The site on this target, a carrier domain-containing protein from Paracoccaceae, posed a problem of mixed chemistry. Acidic side chains lay beside a hydrophobic patch and stretches of loop backbone, so an antibody had to bury nonpolar surface while finding partners for charged and polar groups. The structures and binding effects described here were computed, and only experiment could confirm them.

The target sequence was: MTTADEIEARILDLLSAKVKSETAVTRETNIVADTGLDSVSVMDFVLELEDEFDINIPLDRIAEVKTVADLAKAVQDLGKTS

The starting Fv, with heavy and light chains each numbered sequentially, was: VH: EVQLQQSGPELVKPGASVKMSCKASGYIIFLKAINWVKQSHGKSLEWIGRIDMEDGEAFYNQKFKGKATLTVDKSSRTAHMELRSLTSADSALYFCVRKQNTRRKFHYYWGQGTTVTVSS VL: DILLTQSPAILSVSPGERVSFSCRASQSVSNYLHWYQQRTNGSPRLVIKYASQLNSGIPSRFSGSGSGTDFTLSINSVESEDIADYYCQQDLDIPLTFGGGTKLEIK

Modelled complex:
């Protein structure tokens, strides 16, 4: 399992905990459009990600993210720059 | 929560080398940097350097260049510090330290320390 | 290197008294100044971060102030558990540096 796969799996786990149990999430899931999360819940999710991965995600980078795959890419990039 | 477990005390002779370890516990995907700090006689604290656990890039306090060598074993999640050409001045308590600096958390996590005693 | 000078070397006070620890930097460190407590046989423990922010789990009797070059750690009403050495540390620039420490004693 690659580091990228581990990042995606962790993001999916955290997102699944935020959405209703019948909502399936995948790497293609749009975090806002497909989950029903409001902006406060999305920000809470992002803060949980930051704590989970020990990273800081700039707000302008968050604004560029649409899917789980997009977020996983951002997390990977930010984790490598320390 | 992340904890740093350091190797046990070392009693060594002048002129020898010693290698100590620092292992992060808990689950973390990005290992970040490990700092090393010397505490002499239970008082004076000096930063030795830091090493990035992902790529092994190290930065040293000029004072410790040639004395300390920092390395990482990423597969075992372990940082190492080797001190060479030991003298009585190297007798000290050595800490590894990990910084967490996220939006909601700022903390320095300290290991328990490794005592090095240089004795003839 | 940024030199941090702590004074005095020893503070000896009675329980319940207010105590203040001084740290002066040889050049501005902005607010990148942190305070640690170290009890006998313990590892340093972060008390104050960024000059004035109380770290999680630290009693509210602890406070910090200052910016730039002059910094103060204060304990409002000293308790016996506060017996320790206290260090300031800057992380604005490498090498990271520490003050020489102040020992707090309780009479």

All the modelled contacts came from the heavy chain. In CDR-H1, heavy I29 and F30 covered the hydrophobic patch around target I7 and F53, while CDR-H3 faced target E50, D51 and D54. Each mutant was built on the best design so far, the parent, and compared with it.

The predicted outcome of heavy K105R was essentially no change in binding. The CDR-H3 lysine had packed against target D51, and arginine added a salt bridge there, while heavy Y27 lost contact with target R10. Heavy R104 already paired with D51, so another cation may have had little to add. The swap was not kept.

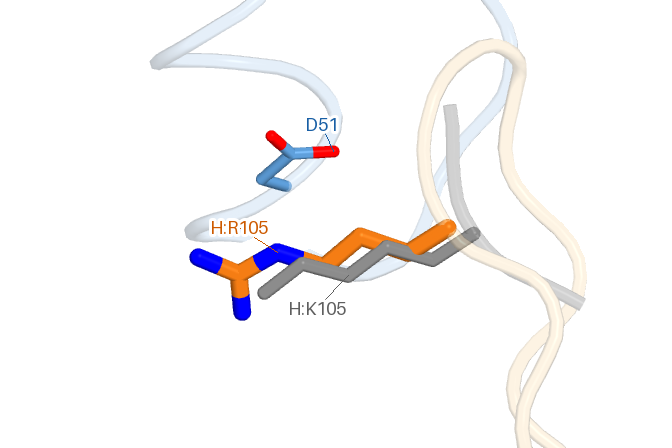
Heavy K105R beside target D51, with the old side chain in gray, the new one in orange and target residues in blue. Each close-up shows one of several predicted models, with close polar atoms joined by dashes; some don't hold up in repeat predictions, and the text doesn't count them.

With heavy K32M, predicted affinity fell. This CDR-H1 lysine had lain against target D54 and hydrogen-bonded to its backbone. The mutant could not be placed reliably, but methionine lacks both the charge and the side-chain donor, which plausibly explained the loss. Lysine stayed.

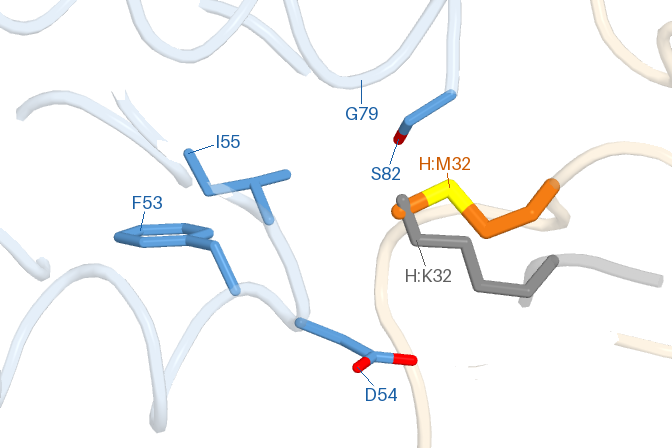
Heavy K32M with target F53, D54, I55, G79 and S82.

The mutant combining heavy F30Y, R103S and R104G was predicted to bind far less strongly than the parent. Heavy F30 had packed among target I7, F53, I55, V75 and G79, and the two CDR-H3 arginines had formed salt bridges with target E50 and D51, respectively. The swaps added a hydroxyl at a greasy patch and removed both charges. No dependable structure emerged, none could be blamed alone, and all were dropped.

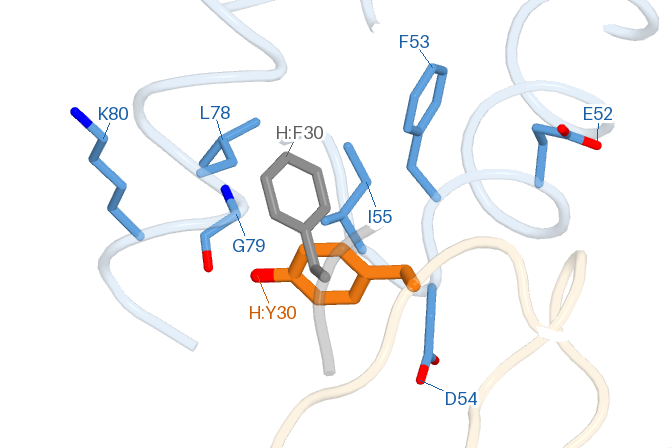
Heavy F30Y, laid onto the parent's pose, near target F53, I55, L78 and G79.

Put simply, heavy K32R left the modelled grip about as tight as before. Arginine still packed on target D54 but hydrogen-bonded to the backbone of target L78, G79 and T81 instead. Set beside methionine, this suggested that the position wanted a cationic donor, with some freedom in its partners. The parent was retained.

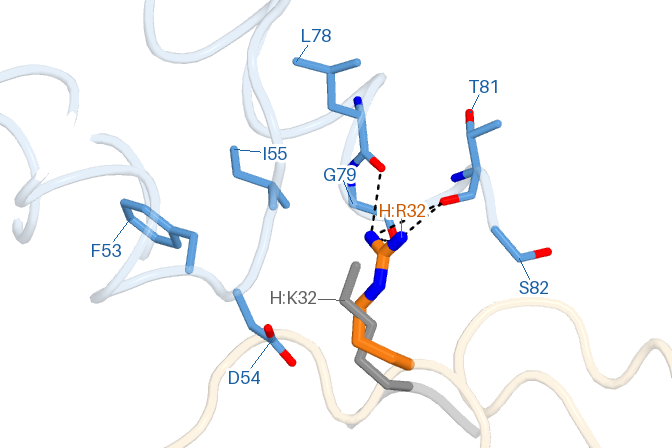
Heavy K32R with target D54, L78, G79 and T81.

The computed consequence of heavy Q100S, N101M and T102S together was stronger binding. In CDR-H3, S100 largely withdrew from target D54, where glutamine had packed. M101 traded a backbone hydrogen bond to target N56 for one to D54 and packed on target I55. S102 kept the bond to target D51 and exchanged packing on D54 and I55 for packing on E50 and a backbone bond to D54.

Elsewhere, heavy Y27 gained a hydrogen bond to target E6, and heavy K32 left D54 for the backbone of target L78 and T81. The loop seemed to have found a better seat, though the credit could not be divided among the swaps. This mutant became the parent.

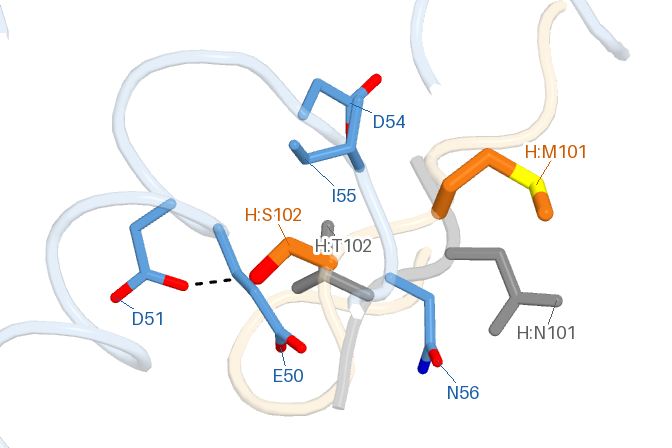
Heavy T102S and N101M with target E50, D51, D54, I55 and N56.

The outcome of heavy S100D was a large predicted loss. Serine had only grazed target D54, whereas aspartate pressed a second negative charge against it. Repulsion was the likely cause, and the return of heavy K32 to D54 did not compensate. Serine stayed.

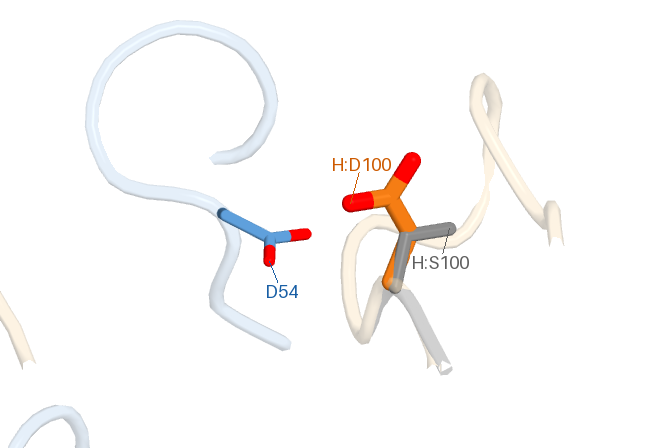
Heavy S100D beside target D54.

With heavy A33Q, expected affinity stayed about where it was. Alanine and glutamine alike scarcely reached target S82 from CDR-H1, so the longer polar side chain apparently found nothing useful to do. It was not carried forward.

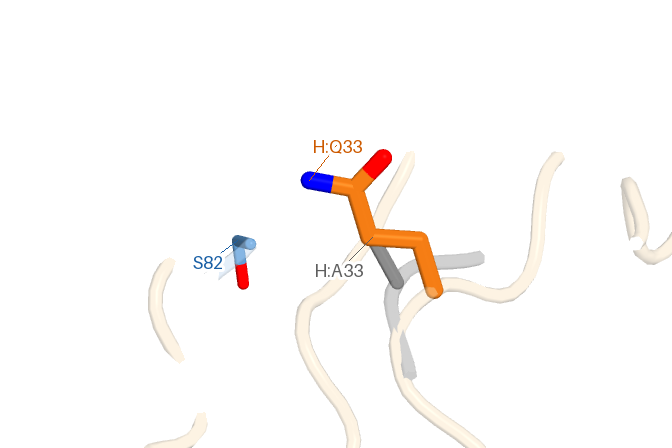
Heavy A33Q beside target S82.

The heavy R103N mutant bound less strongly than the parent in the prediction. Arginine had packed on target L47 and E50, formed a salt bridge with E50 and hydrogen-bonded to the backbone of target I57. Asparagine bonded to E50 and N56 but lost the salt bridge and the L47 and I57 contacts. Both reach and charge appeared to matter, and arginine remained.

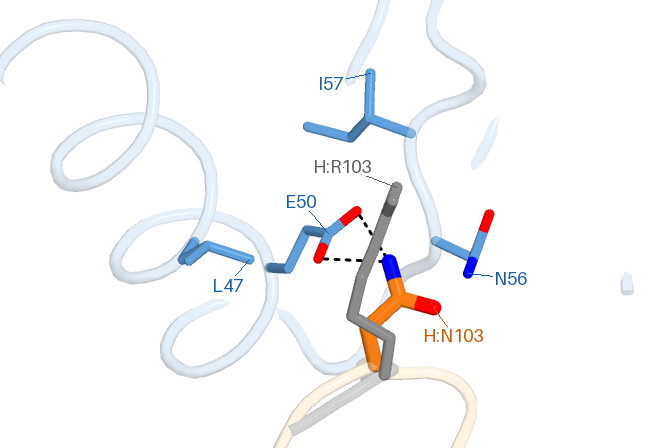
Heavy R103N with target L47, E50, N56 and I57.

Together, heavy K32M, M101I and R104H made the modelled hold much looser. They removed the lysine's bonds to target backbone, put a β-branched residue where methionine had met target I55, and replaced an arginine that paired with target D44 and D51 in this parent. The pose was uncertain, so the individual effects were unknown, although K32M had already hurt the starting design. The parent stood.

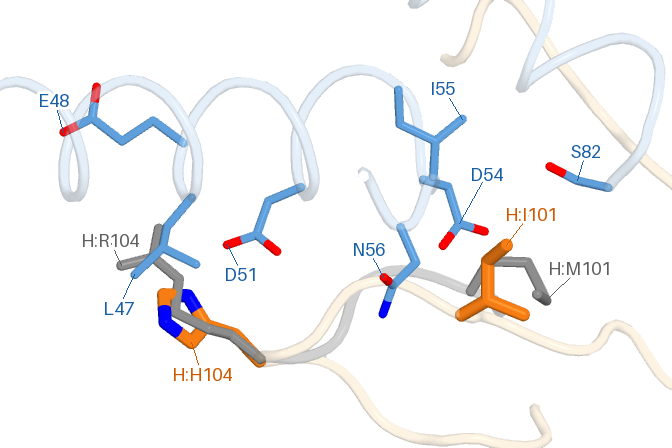
Heavy M101I and R104H near target L47, D51, D54 and I55.

The predicted consequence of heavy Y27L, F30P and R104L was greatly weakened binding. Leucine could reproduce neither the tyrosine's hydrogen bond to target E6 nor the arginine's salt bridges, and proline would offer the hydrophobic patch much less than phenylalanine had. Any of these could have contributed, and there was no trustworthy pose to inspect. None was kept.

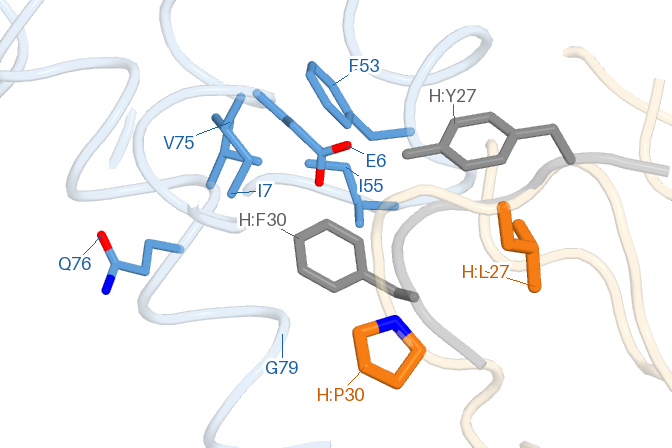
Heavy F30P and Y27L with target E6, I7, F53, I55 and V75.

The computed outcome of heavy S102T, which restored the starting residue, was a large loss. Threonine kept the contacts with target E50 and D51, but packed on D54 in place of serine's backbone hydrogen bond. Heavy M101 also came off target I55, and heavy Y27 lost its bond to target E6. In this version of the loop, one extra methyl group seemed enough to disturb the fit, so serine was retained.

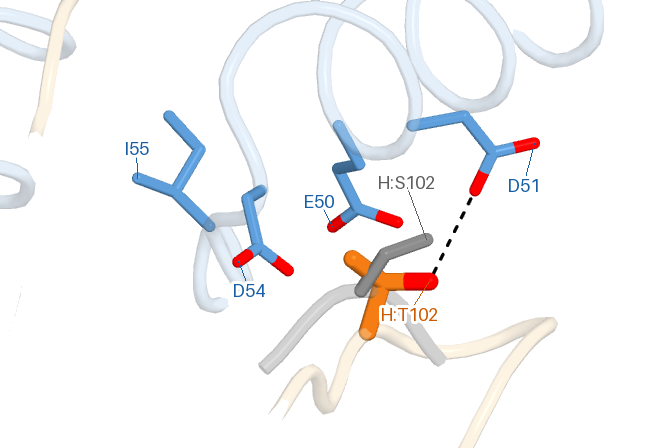
Heavy S102T with target E50, D51, D54 and I55.

With heavy R104K, predicted affinity dropped. Lysine preserved the packing on target L47 and D51 and the salt bridge with D51, but not the one with D44. Charge alone appeared insufficient, perhaps because arginine's longer, broader end could span both carboxylates. Arginine stayed.

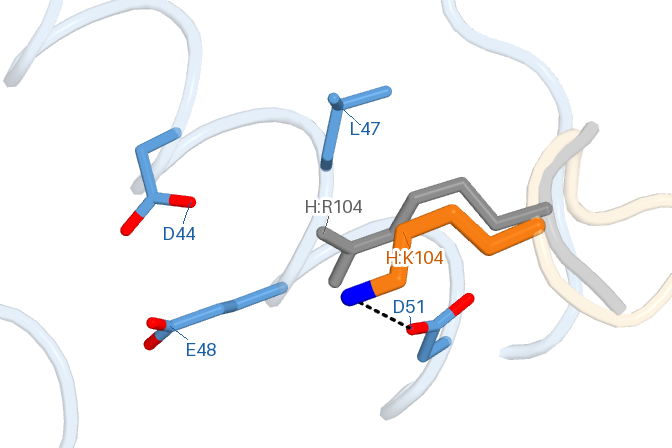
Heavy R104K with target D44, L47, E48 and D51.

The heavy S100H mutant was predicted to bind less strongly than the parent. Histidine packed on target D54 and hydrogen-bonded to it, where serine had made almost no contact. Those gains did not explain the loss, although bulk here may have been unwelcome. The swap was discarded.

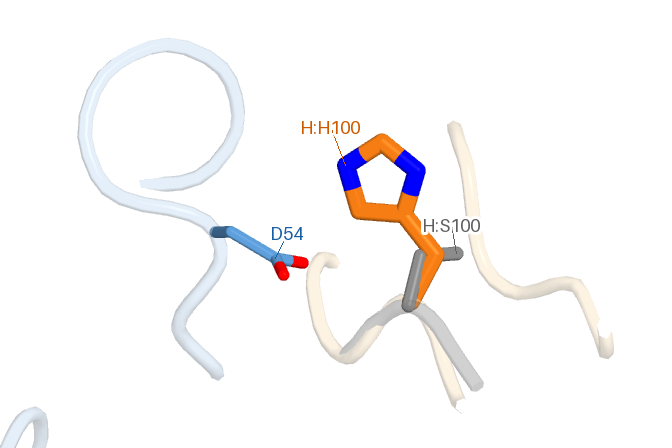
Heavy S100H beside target D54.

Heavy F30N, R103D and R104W together left the binder sticking far less tightly in the model. A small polar residue replaced the ring on the hydrophobic patch, an acid replaced the partner of target E50, and a bulky neutral ring replaced the partner of target D44 and D51. Each looked unsuitable, but they were tested only together and gave no reliable pose. The parent was unchanged.

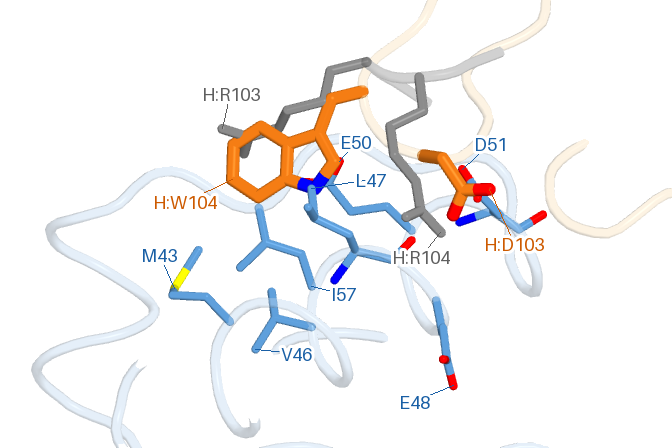
Heavy R104W and R103D, laid onto the parent's pose, near target L47, E48, E50 and D51.

The expected consequence of heavy K32S, S102G and R103N was much weaker binding. The swaps shortened the side chain that reached the backbone of target L78 and T81, removed the hydroxyl beside target D51, and gave up the salt bridge with target E50. R103N had been costly alone, but the other shares were unknown and the structure was unresolved. All were dropped.

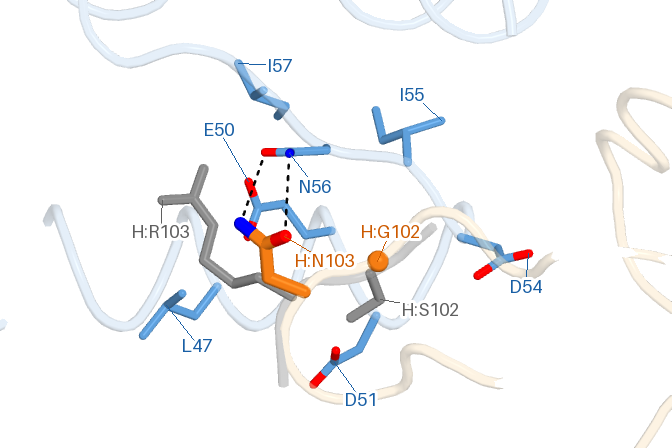
Heavy R103N and S102G with target L47, E50, D51, D54 and I57.

The predicted outcome of heavy M101Y was a large improvement. Like methionine, tyrosine packed on target I55 and made a backbone hydrogen bond to target D54. The new bonds appeared elsewhere, from the backbone of heavy A33 and from heavy D52 in CDR-H2, both to target T81. The ring may have seated the binder better against the target's C-terminal tail, though its own contacts did not account for the gain. This swap was kept.

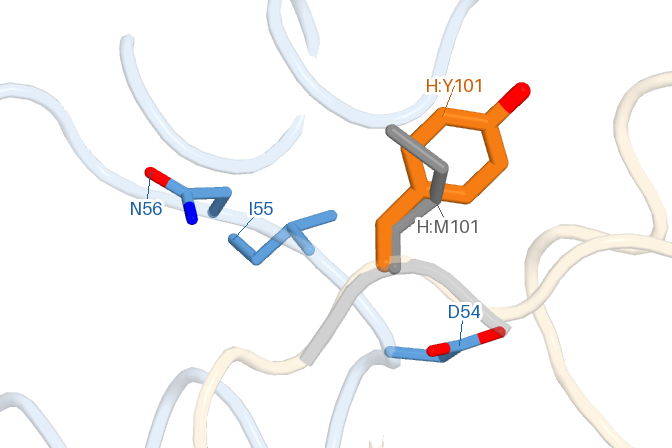
Heavy M101Y with target D54, I55 and N56.

That mutant was the best design overall. It differed from the start by heavy Q100S, N101Y and T102S, and was predicted to bind far better, with a confidently modelled interface.

Its sequence was: VH: EVQLQQSGPELVKPGASVKMSCKASGYIIFLKAINWVKQSHGKSLEWIGRIDMEDGEAFYNQKFKGKATLTVDKSSRTAHMELRSLTSADSALYFCVRKSYSRRKFHYYWGQGTTVTVSS VL: DILLTQSPAILSVSPGERVSFSCRASQSVSNYLHWYQQRTNGSPRLVIKYASQLNSGIPSRFSGSGSGTDFTLSINSVESEDIADYYCQQDLDIPLTFGGGTKLEIK

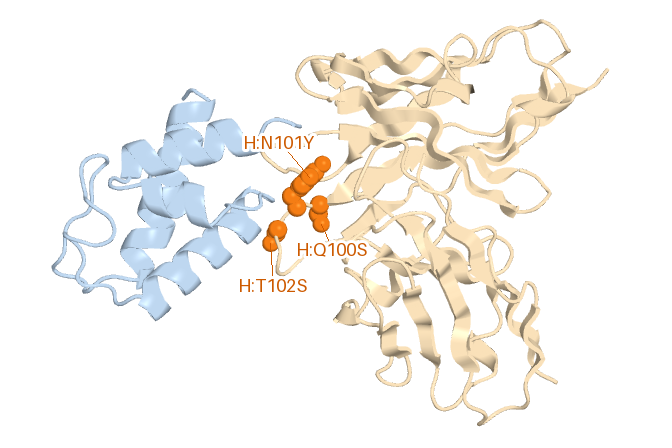
The whole final complex, with the target in pale blue, the binder in pale orange and side chains that differ from the start as orange spheres.

The predictions favored a binder that met the target's acidic face with arginines at heavy 103 and 104, paired with target E50 and D51 and packed on L47. Between heavy R98, which paired with target D54, and those arginines, they favored a small neutral residue at heavy 100, tyrosine at heavy 101 against target I55, and serine at heavy 102. In CDR-H1, heavy 32 wanted lysine or arginine to bond to target backbone. Heavy F30 covered the hydrophobic patch, though it was never changed alone, and heavy Y27 and D52 added hydrogen bonds to target E6 and T81.

The calculations argued against an acid or histidine at heavy 100, threonine at heavy 102 in the remodelled loop, shortening either arginine, and methionine at heavy 32. Arginine at heavy 105 and glutamine at heavy 33 brought no predicted gain, and added contacts were not in themselves a sign of a better design.